Biochemist: The target is human T cell receptor alpha variable 26-1: KTTQPTSMDCAEGRAANLPCNHSTISGNEYVYWYRQIHSQGPQYIIHGLKNNETNEMASLIITEDRKSSTLILPHATLRDTAVYYCIVRV

The starting binder is a nanobody of 118 residues: EVQLVESGGGLVQPGGSLTLSCAASGSVSSISYMAWYRQAPGKKRELVAGILNNRKALYADSVKGRFTISRDNAKNSVYLQMNSLRAEDTAVYYCAVILRRNVDEMHWGQGTLVTVSS

A model of the two together, with the target as the first chain:
């Protein structure tokens, strides 16, 4: 399984585009995004198979060949540094 | 190459309305995401609203209920209807797109100025 964890600082009031590469993704695997803020548990953000997705927290843009994706965040929160995880799973 | 041309900016009184337009041209065979960002003096660029090719949209909290994003896929164009404008909406507004073939690259327009002042 290809997992591409990404750690990113979120600036207050700034949008972020977080890339993920998953070139070995199989046809039944989904791309998931989670984030971890300080000592809180992981927070689900969004997931997708092949279609672009959006919810109240984020948009997920997936390439046609599904080998890469990007997470679009509308605003960074006032919270401190968050670690964002991009994982591929069934 | 991708070219983005914004229009519709200007001076407007608080409570007023404006419609911004942006047309994408060049090598734009499939646009996954179209968006408006803005940058006020002394501040970092922020997302205002974004819209997917299936027309699902996401808005910044500060503009929800006042702004509406839409797109015309046949014209490769994105629009921002801005209602109930406030002084804090004053900024340069930028059109941006992400093409389906390369989601790592965001393409930007030159910007259009919106000034909300009495």
């Amino acid at each position: 399984k290809t997992t591409q964890p990404t750690s990113m600082d979120c600036a207050e009031g700034r949008a972020a585009n977080l890339p993920c590469n998953h070139s070995t993704i199989s046809g039944n695997e989904y791309v998931y995004w989670y984030r971890q803020i300080h000592s809180q548990g992981p927070q689900y953000i969004i997931h997708g198979l092949k279609n672009n997705e959006t919810n109240e927290m984020a948009s997920l843009i997936i390439t046609e060949d599904r080998k890469s994706s990007t997470l679009i965040l509308p605003h960074a929160t006032l919270r401190d540094t968050a670690v964002y995880y991009c994982i591929v799973r069934v | 190459e991708v070219q983005l041309v914004e229009s519709g900016g200007g001076l407007v009184q608080p409570g007023g309305s404006l419609t911004l337009s942006c047309a994408a041209s060049g090598s734009v065979s499939s646009i996954s995401y179209m968006a408006w960002y803005r940058q006020a003096p002394g501040k970092k660029r922020e997302l205002v609203a974004g819209i997917l090719n299936n027309r699902k949209a996401l808005y910044a909290d500060s503009v929800k209920g006042r702004f509406t994003i839409s797109r015309d896929n046949a014209k490769n164009s994105v629009y921002l209807q801005m209602n109930s404008l406030r002084a804090e909406d004053t900024a340069v507004y930028y059109c941006a797109v992400i093409l389906r073939r390369n989601v790592d690259e965001m393409h930007w327009g030159q910007g259009t100025l919106v000034t909300v002042s009495s």

Where do they meet?

Structural biologist: Every structure and binding outcome here is a computed prediction, not a measurement. Numbering runs sequentially along each chain, without an antibody scheme. The binder's Tyr33, in CDR1, rests on target Ile61 and Ile72. From CDR2, Leu52 lies against target Asn52, Glu53 and Thr54, and Leu58 against target Glu56, Ala58 and Pro74. From CDR3, Arg100 reaches target Glu64, and Val103 sits among target Ile61, Thr63, Ser68, Ser69 and Thr70. Framework Leu47 also touches target Pro74.

Biochemist: Each round mutates the incumbent, the best binder so far. Does the S32A variant bind more tightly than the starting design?

Structural biologist: No, it is predicted to bind less tightly. In CDR1, serine and alanine alike only graze target Asn52 and Ile61. With the hydroxyl gone, binder Asn53 loses its hydrogen bond to target Asn52, which may outweigh new contacts made by binder Ile98 and Arg100. Ser32 stays.

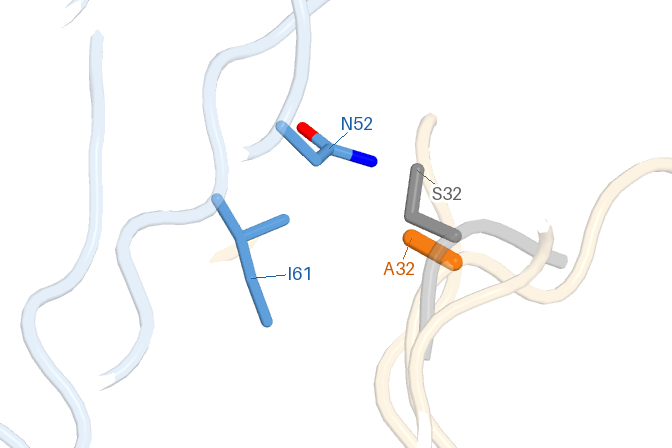
S32A beside target Asn52 and Ile61, with the old side chain gray, the new one orange and target residues blue. Here and below, any dashes link polar atoms that lie close in one sampled model; some don't hold up in repeat predictions, and the text doesn't count them.

Biochemist: Does V103H compromise recognition of the target?

Structural biologist: Yes, predicted recognition is severely compromised. Valine fits against target Ile61, Thr63 and the stretch from Ser68 to Thr70, whereas the histidine variant cannot be placed reliably. A larger, polar ring probably does not fit there, so valine remains.

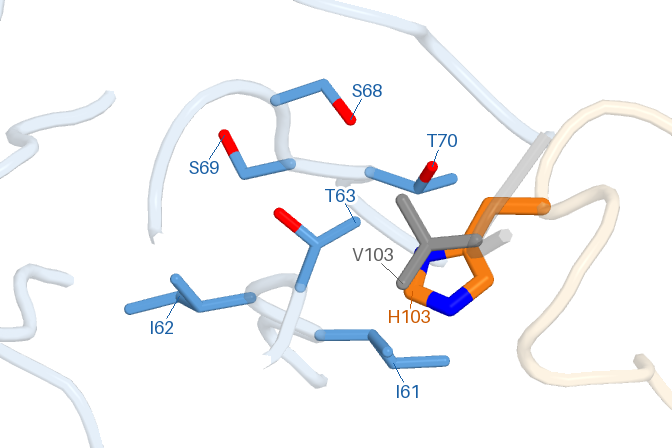
V103H with target Ile61, Thr63, Ser68, Ser69 and Thr70.

Biochemist: Tell me if L58Y compromises binding.

Structural biologist: Yes, modelled binding is far weaker, and the mutation is dropped. Leucine covers target Glu56, Ala58 and Pro74. Tyrosine yields no dependable complex, so I can only infer that its long, rigid side chain is too bulky for that patch.

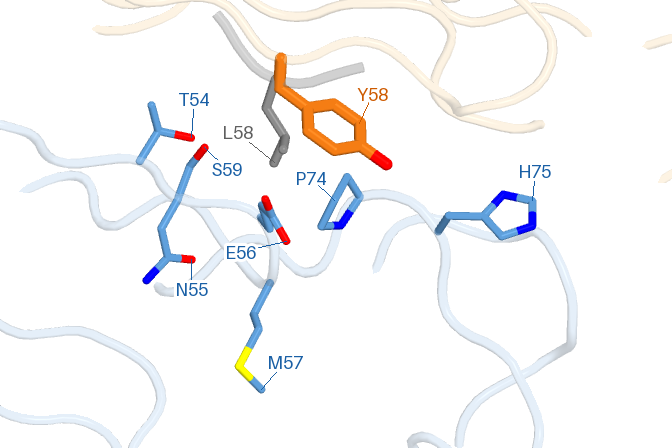
L58Y near target Thr54, Glu56, Ser59, Pro74 and His75.

Biochemist: Is D104Q expected to increase affinity?

Structural biologist: Yes, an increase is expected. Asp104 in CDR3 hardly reaches target Pro19, Asn21 and Ser69. Glutamine lies against Pro19 and hydrogen-bonds to Asn21 and to the backbone of target Cys20 and Ser69, although binder Val103 loses touch with target Ser68. Glutamine is one carbon longer, and its neutral amide can donate hydrogen bonds as well as accept them, which plausibly suits these backbone groups. This variant becomes the incumbent.

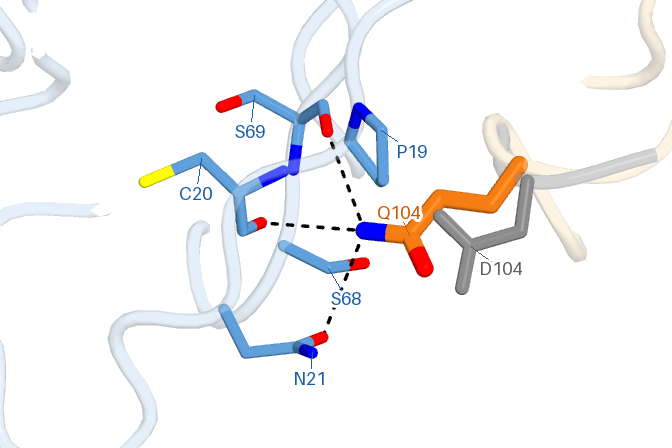
D104Q with target Pro19, Cys20, Asn21, Ser68 and Ser69.

Biochemist: Describe how the L52R variant binds compared with the incumbent.

Structural biologist: It is predicted to bind much more weakly. The binder's Leu52 now contacts target Ile61 as well as Asn52, Glu53 and Thr54, and with arginine no trustworthy arrangement emerges. Glu53 might look like a partner for a positive charge, but compact nonpolar packing seems to matter more. Leucine is retained.

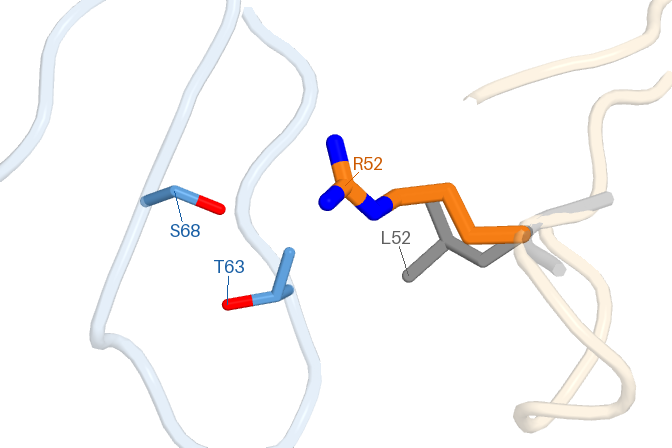
L52R, with the old binder laid onto the new pose and target Thr63 and Ser68 drawn.

Biochemist: Does the Y33L variant bind more tightly than the incumbent?

Structural biologist: No, less tightly in the prediction, so Tyr33 stays. Leucine still touches target Ile61 and Ile72, but may cover them less well than a broad aromatic ring. Elsewhere, binder Leu58 loses target Glu56, and framework Lys44 moves from target Arg14 to Ala11, so the cost need not be wholly local.

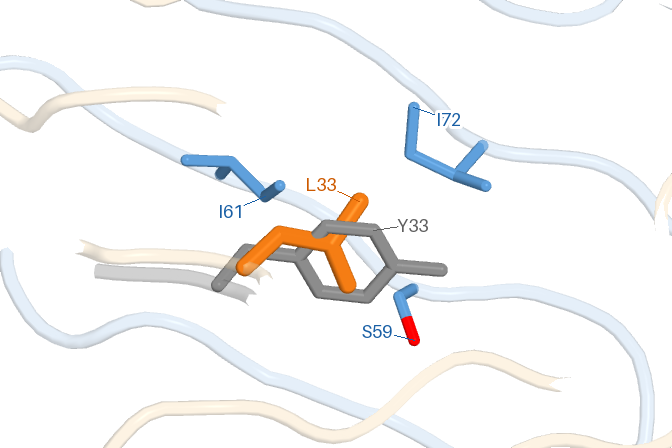
Y33L with target Ser59, Ile61 and Ile72.

Biochemist: Does Q104S compromise recognition?

Structural biologist: Yes, computed recognition suffers greatly. Serine merely brushes target Thr70, giving up glutamine's contact with target Pro19 and its hydrogen bonds to Cys20, Asn21 and Ser69. New interactions, including a salt bridge from binder Lys64 to target Glu56, do not compensate. Polarity without reach appears insufficient, and glutamine is kept.

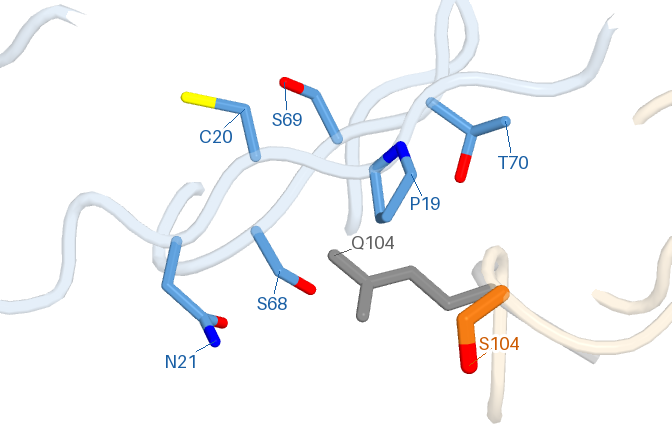
Q104S with target Pro19, Cys20, Asn21, Ser69 and Thr70.

Biochemist: Tell me if I98S compromises binding.

Structural biologist: Yes, predicted binding weakens. Ile98 in CDR3 leans on target Ile61, which serine scarcely reaches. Binder Leu52 and Lys56 also lose target Thr54, while binder Ser32 gains a hydrogen bond to target Asn52. Lost hydrophobic cover over Ile61 is a likely cause. The incumbent stands.

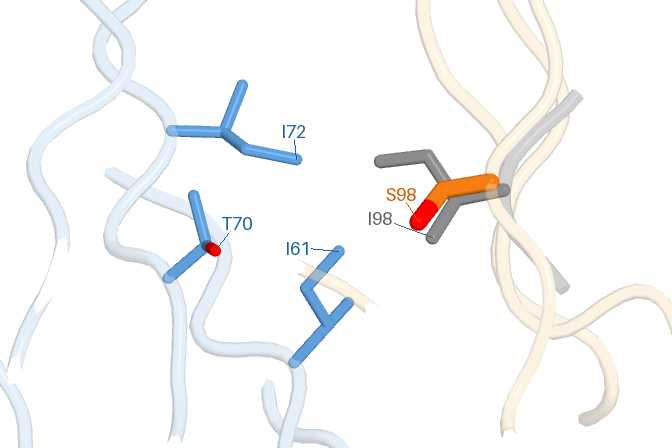
I98S with target Ile61, Thr70 and Ile72.

Biochemist: Is V103I expected to increase affinity?

Structural biologist: No, a large decrease is expected, and valine stays. Isoleucine keeps the contacts with target Ile61, Thr63, Ser69 and Thr70, and its backbone even adds a hydrogen bond to Thr70. Other contacts shift, with binder Leu52 leaving target Thr54, but they do not explain so large a drop. Since histidine also fares badly, I suspect there is little room for anything bigger than valine.

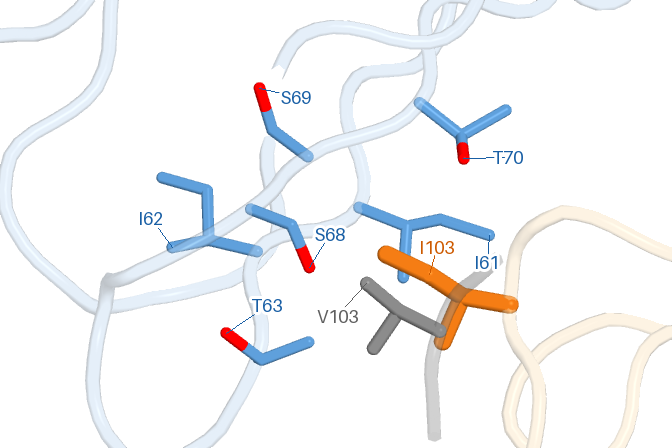
V103I with target Ile61, Thr63, Ser69 and Thr70.

Biochemist: Describe how the A57T variant compares with the incumbent.

Structural biologist: Its modelled binding is weaker, so alanine remains. Either residue at this CDR2 position only skims target Thr54. The binder's framework gains hydrogen bonds to the backbone of target Glu12 and Pro74, so the contacts leave the decline unexplained.

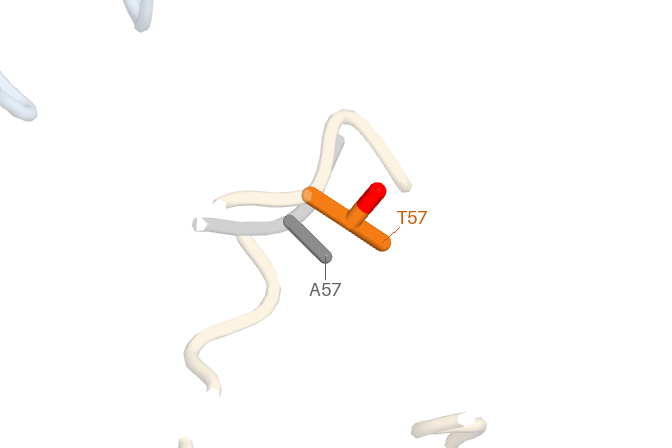
A57T, with no target residue close enough to be drawn.

Biochemist: Does the Y33I variant bind more tightly?

Structural biologist: No, it is predicted to bind far less tightly. Tyrosine lies across target Ile61 and Ile72, while the isoleucine variant finds no convincing placement. Hydrophobicity alone seems inadequate, as with leucine, and branching next to the backbone may make the fit poorer still. Tyrosine holds its place.

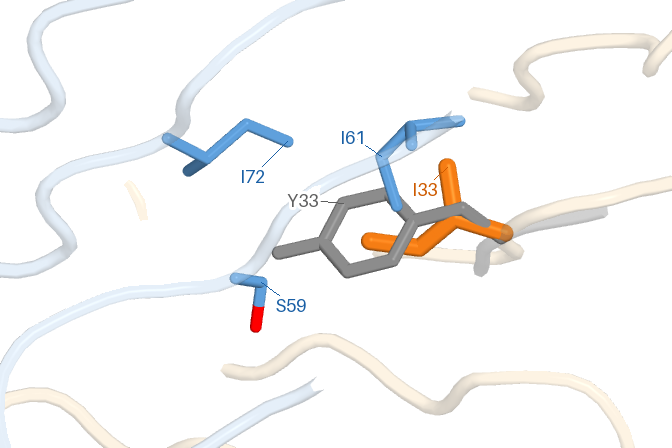
Y33I with target Ser59, Ile61 and Ile72.

Biochemist: Does L58Q compromise recognition?

Structural biologist: No, predicted recognition is essentially unaffected. Glutamine preserves the packing against target Ala58 and Pro74, and trades contact with Glu56 for a hydrogen bond to target Ser59. Set beside the tyrosine result, this suggests that size and flexibility matter more here than strict hydrophobicity. Without a gain, the incumbent keeps leucine.

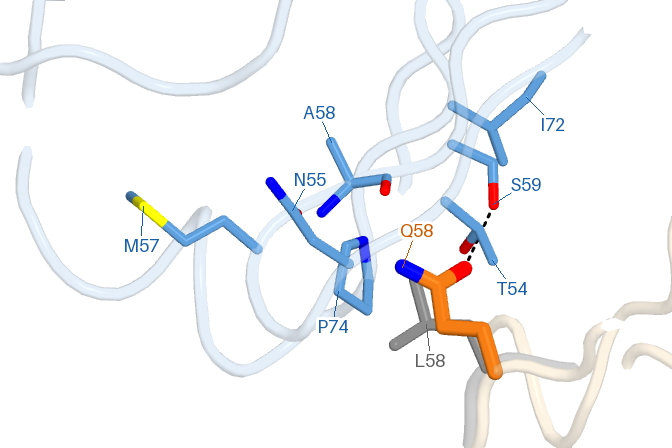
L58Q with target Thr54, Ala58, Ser59, Ile72 and Pro74.

Biochemist: Tell me if Y33H compromises binding.

Structural biologist: Yes, binding is computed to be weaker. Histidine still meets target Ile61 and Ile72, but its smaller, more polar ring is probably a poorer match for two aliphatic side chains. Binder Lys44 moves away from the like charge of target Arg14, yet that does not rescue the variant, and it is set aside.

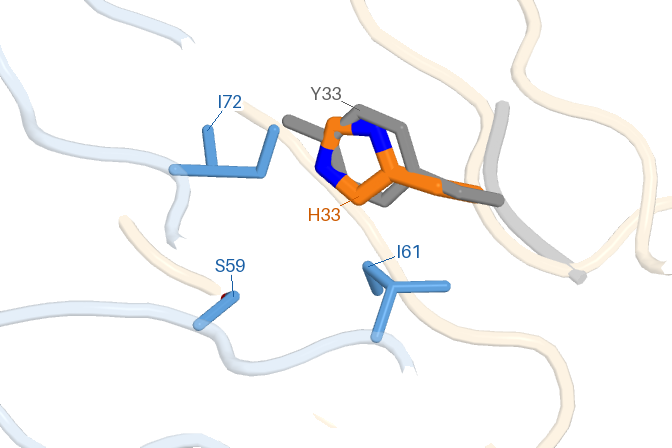
Y33H with target Ser59, Ile61 and Ile72.

Biochemist: Is S32E expected to increase affinity?

Structural biologist: No, a steep decrease is expected. Serine sits at the fringe of target Asn52 and Ile61, and glutamate leaves no reliable complex to inspect. A longer, charged side chain may be hard to accommodate beside Ile61. Alanine also loses ground, so both small size and the hydroxyl may count. Serine stays.

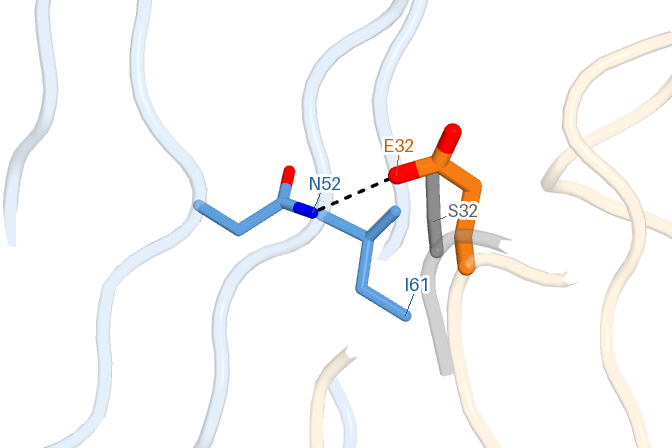
S32E beside target Asn52 and Ile61.

Biochemist: Describe how the M106S variant binds compared with the incumbent.

Structural biologist: It is predicted to bind about as well. Met106 in CDR3 makes only glancing contact with target Asn17, whereas serine hydrogen-bonds to it. Such a bond may simply replace one to water, bringing little net benefit. The mutation is not carried forward.

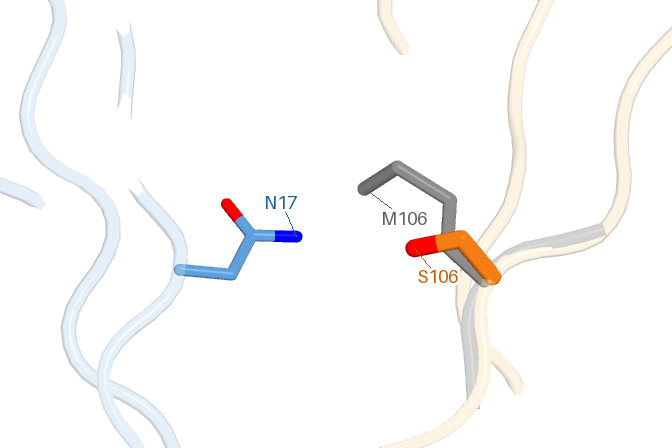
M106S beside target Asn17.

Biochemist: Does the K56S variant bind more tightly?

Structural biologist: No, about as tightly in the model. Both side chains at this CDR2 position touch target Thr54, suggesting that lysine's length and charge are dispensable. Binder Leu52 loses Thr54, while framework Glu46 and Lys64 pick up target His75 and Glu56, respectively. This round leaves the incumbent unchanged.

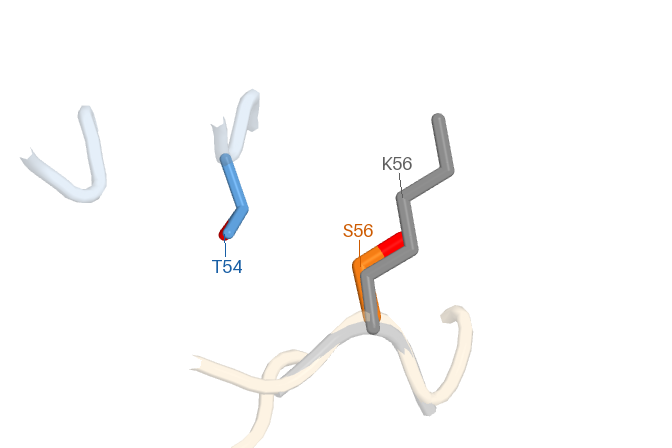
K56S beside target Thr54.

Biochemist: Does R100S compromise recognition?

Structural biologist: No, predicted recognition improves. In the incumbent, CDR3's Arg100 lies against target Glu64 and forms a salt bridge with it, while serine only grazes target Thr63 and Glu64. The contacts do not explain the gain. Perhaps immobilizing and partly dehydrating arginine costs more than the bridge repays. R100S joins D104Q in the new incumbent.

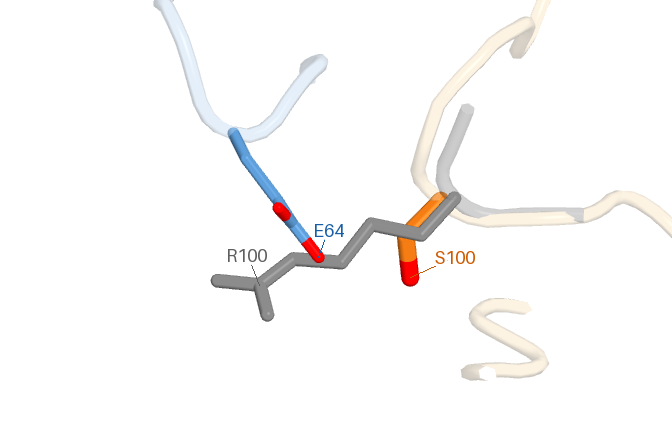
R100S beside target Glu64.

Biochemist: Tell me if I98L compromises binding.

Structural biologist: It doesn't; it slightly strengthens predicted binding. In this incumbent, binder Ile98 has only marginal contact with target Ile61, Thr70 and Ile72, whereas leucine settles against Ile61. Moving the branch one carbon outward may improve the hydrophobic fit, consistent with serine's poorer result here. The mutation is kept.

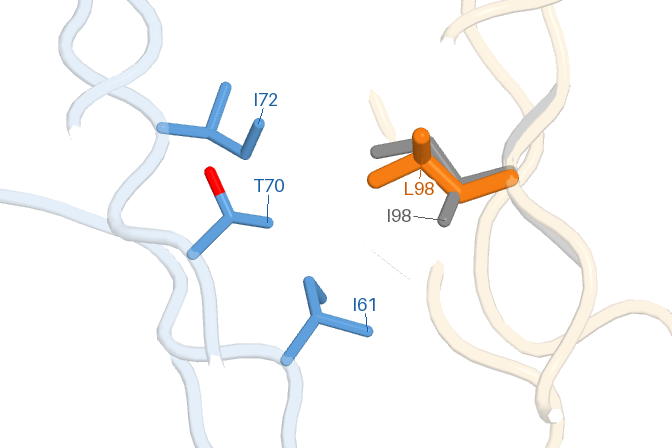
I98L with target Ile61, Thr70 and Ile72.

Biochemist: Which design comes out best overall?

Structural biologist: The one carrying I98L+R100S+D104Q: EVQLVESGGGLVQPGGSLTLSCAASGSVSSISYMAWYRQAPGKKRELVAGILNNRKALYADSVKGRFTISRDNAKNSVYLQMNSLRAEDTAVYYCAVLLSRNVQEMHWGQGTLVTVSS

Its predicted binding is far better than the starting design's, though confidence in the modelled interface is moderate. All three mutations lie in CDR3. In this complex, binder Ser100 rests against target Glu64, and framework Tyr37 against target Ala15.

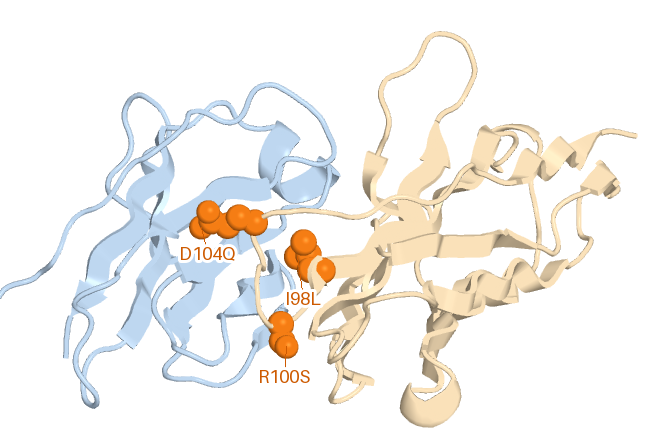
The whole final complex, with the target pale blue, the binder pale orange and the side chains of I98L+R100S+D104Q as orange spheres.

Biochemist: So what does this target want from a binder?

Structural biologist: The predictions favor closely fitted cover around target Ile61 and Ile72: tyrosine's broad ring at binder position 33, leucine at 98 and a compact valine at 103. They favor glutamine at 104, long enough to hydrogen-bond to target Asn21 and the backbone of Cys20 and Ser69, and serine over arginine at 100. Binder Leu52 covers target Asn52 through Thr54, while binder Leu47 and Leu58 meet target Pro74. Glutamine is tolerated at binder position 58, as is serine at 56 or 106.

On the binder, they disfavor enlarging Val103, shortening residue 98 or 104 to serine, replacing Ser32 or Tyr33 with the alternatives tried, and placing arginine at 52, threonine at 57 or tyrosine at 58. An extra hydrogen bond or salt bridge does not by itself signal better predicted binding; side-chain shape and reach appear to be the better guide.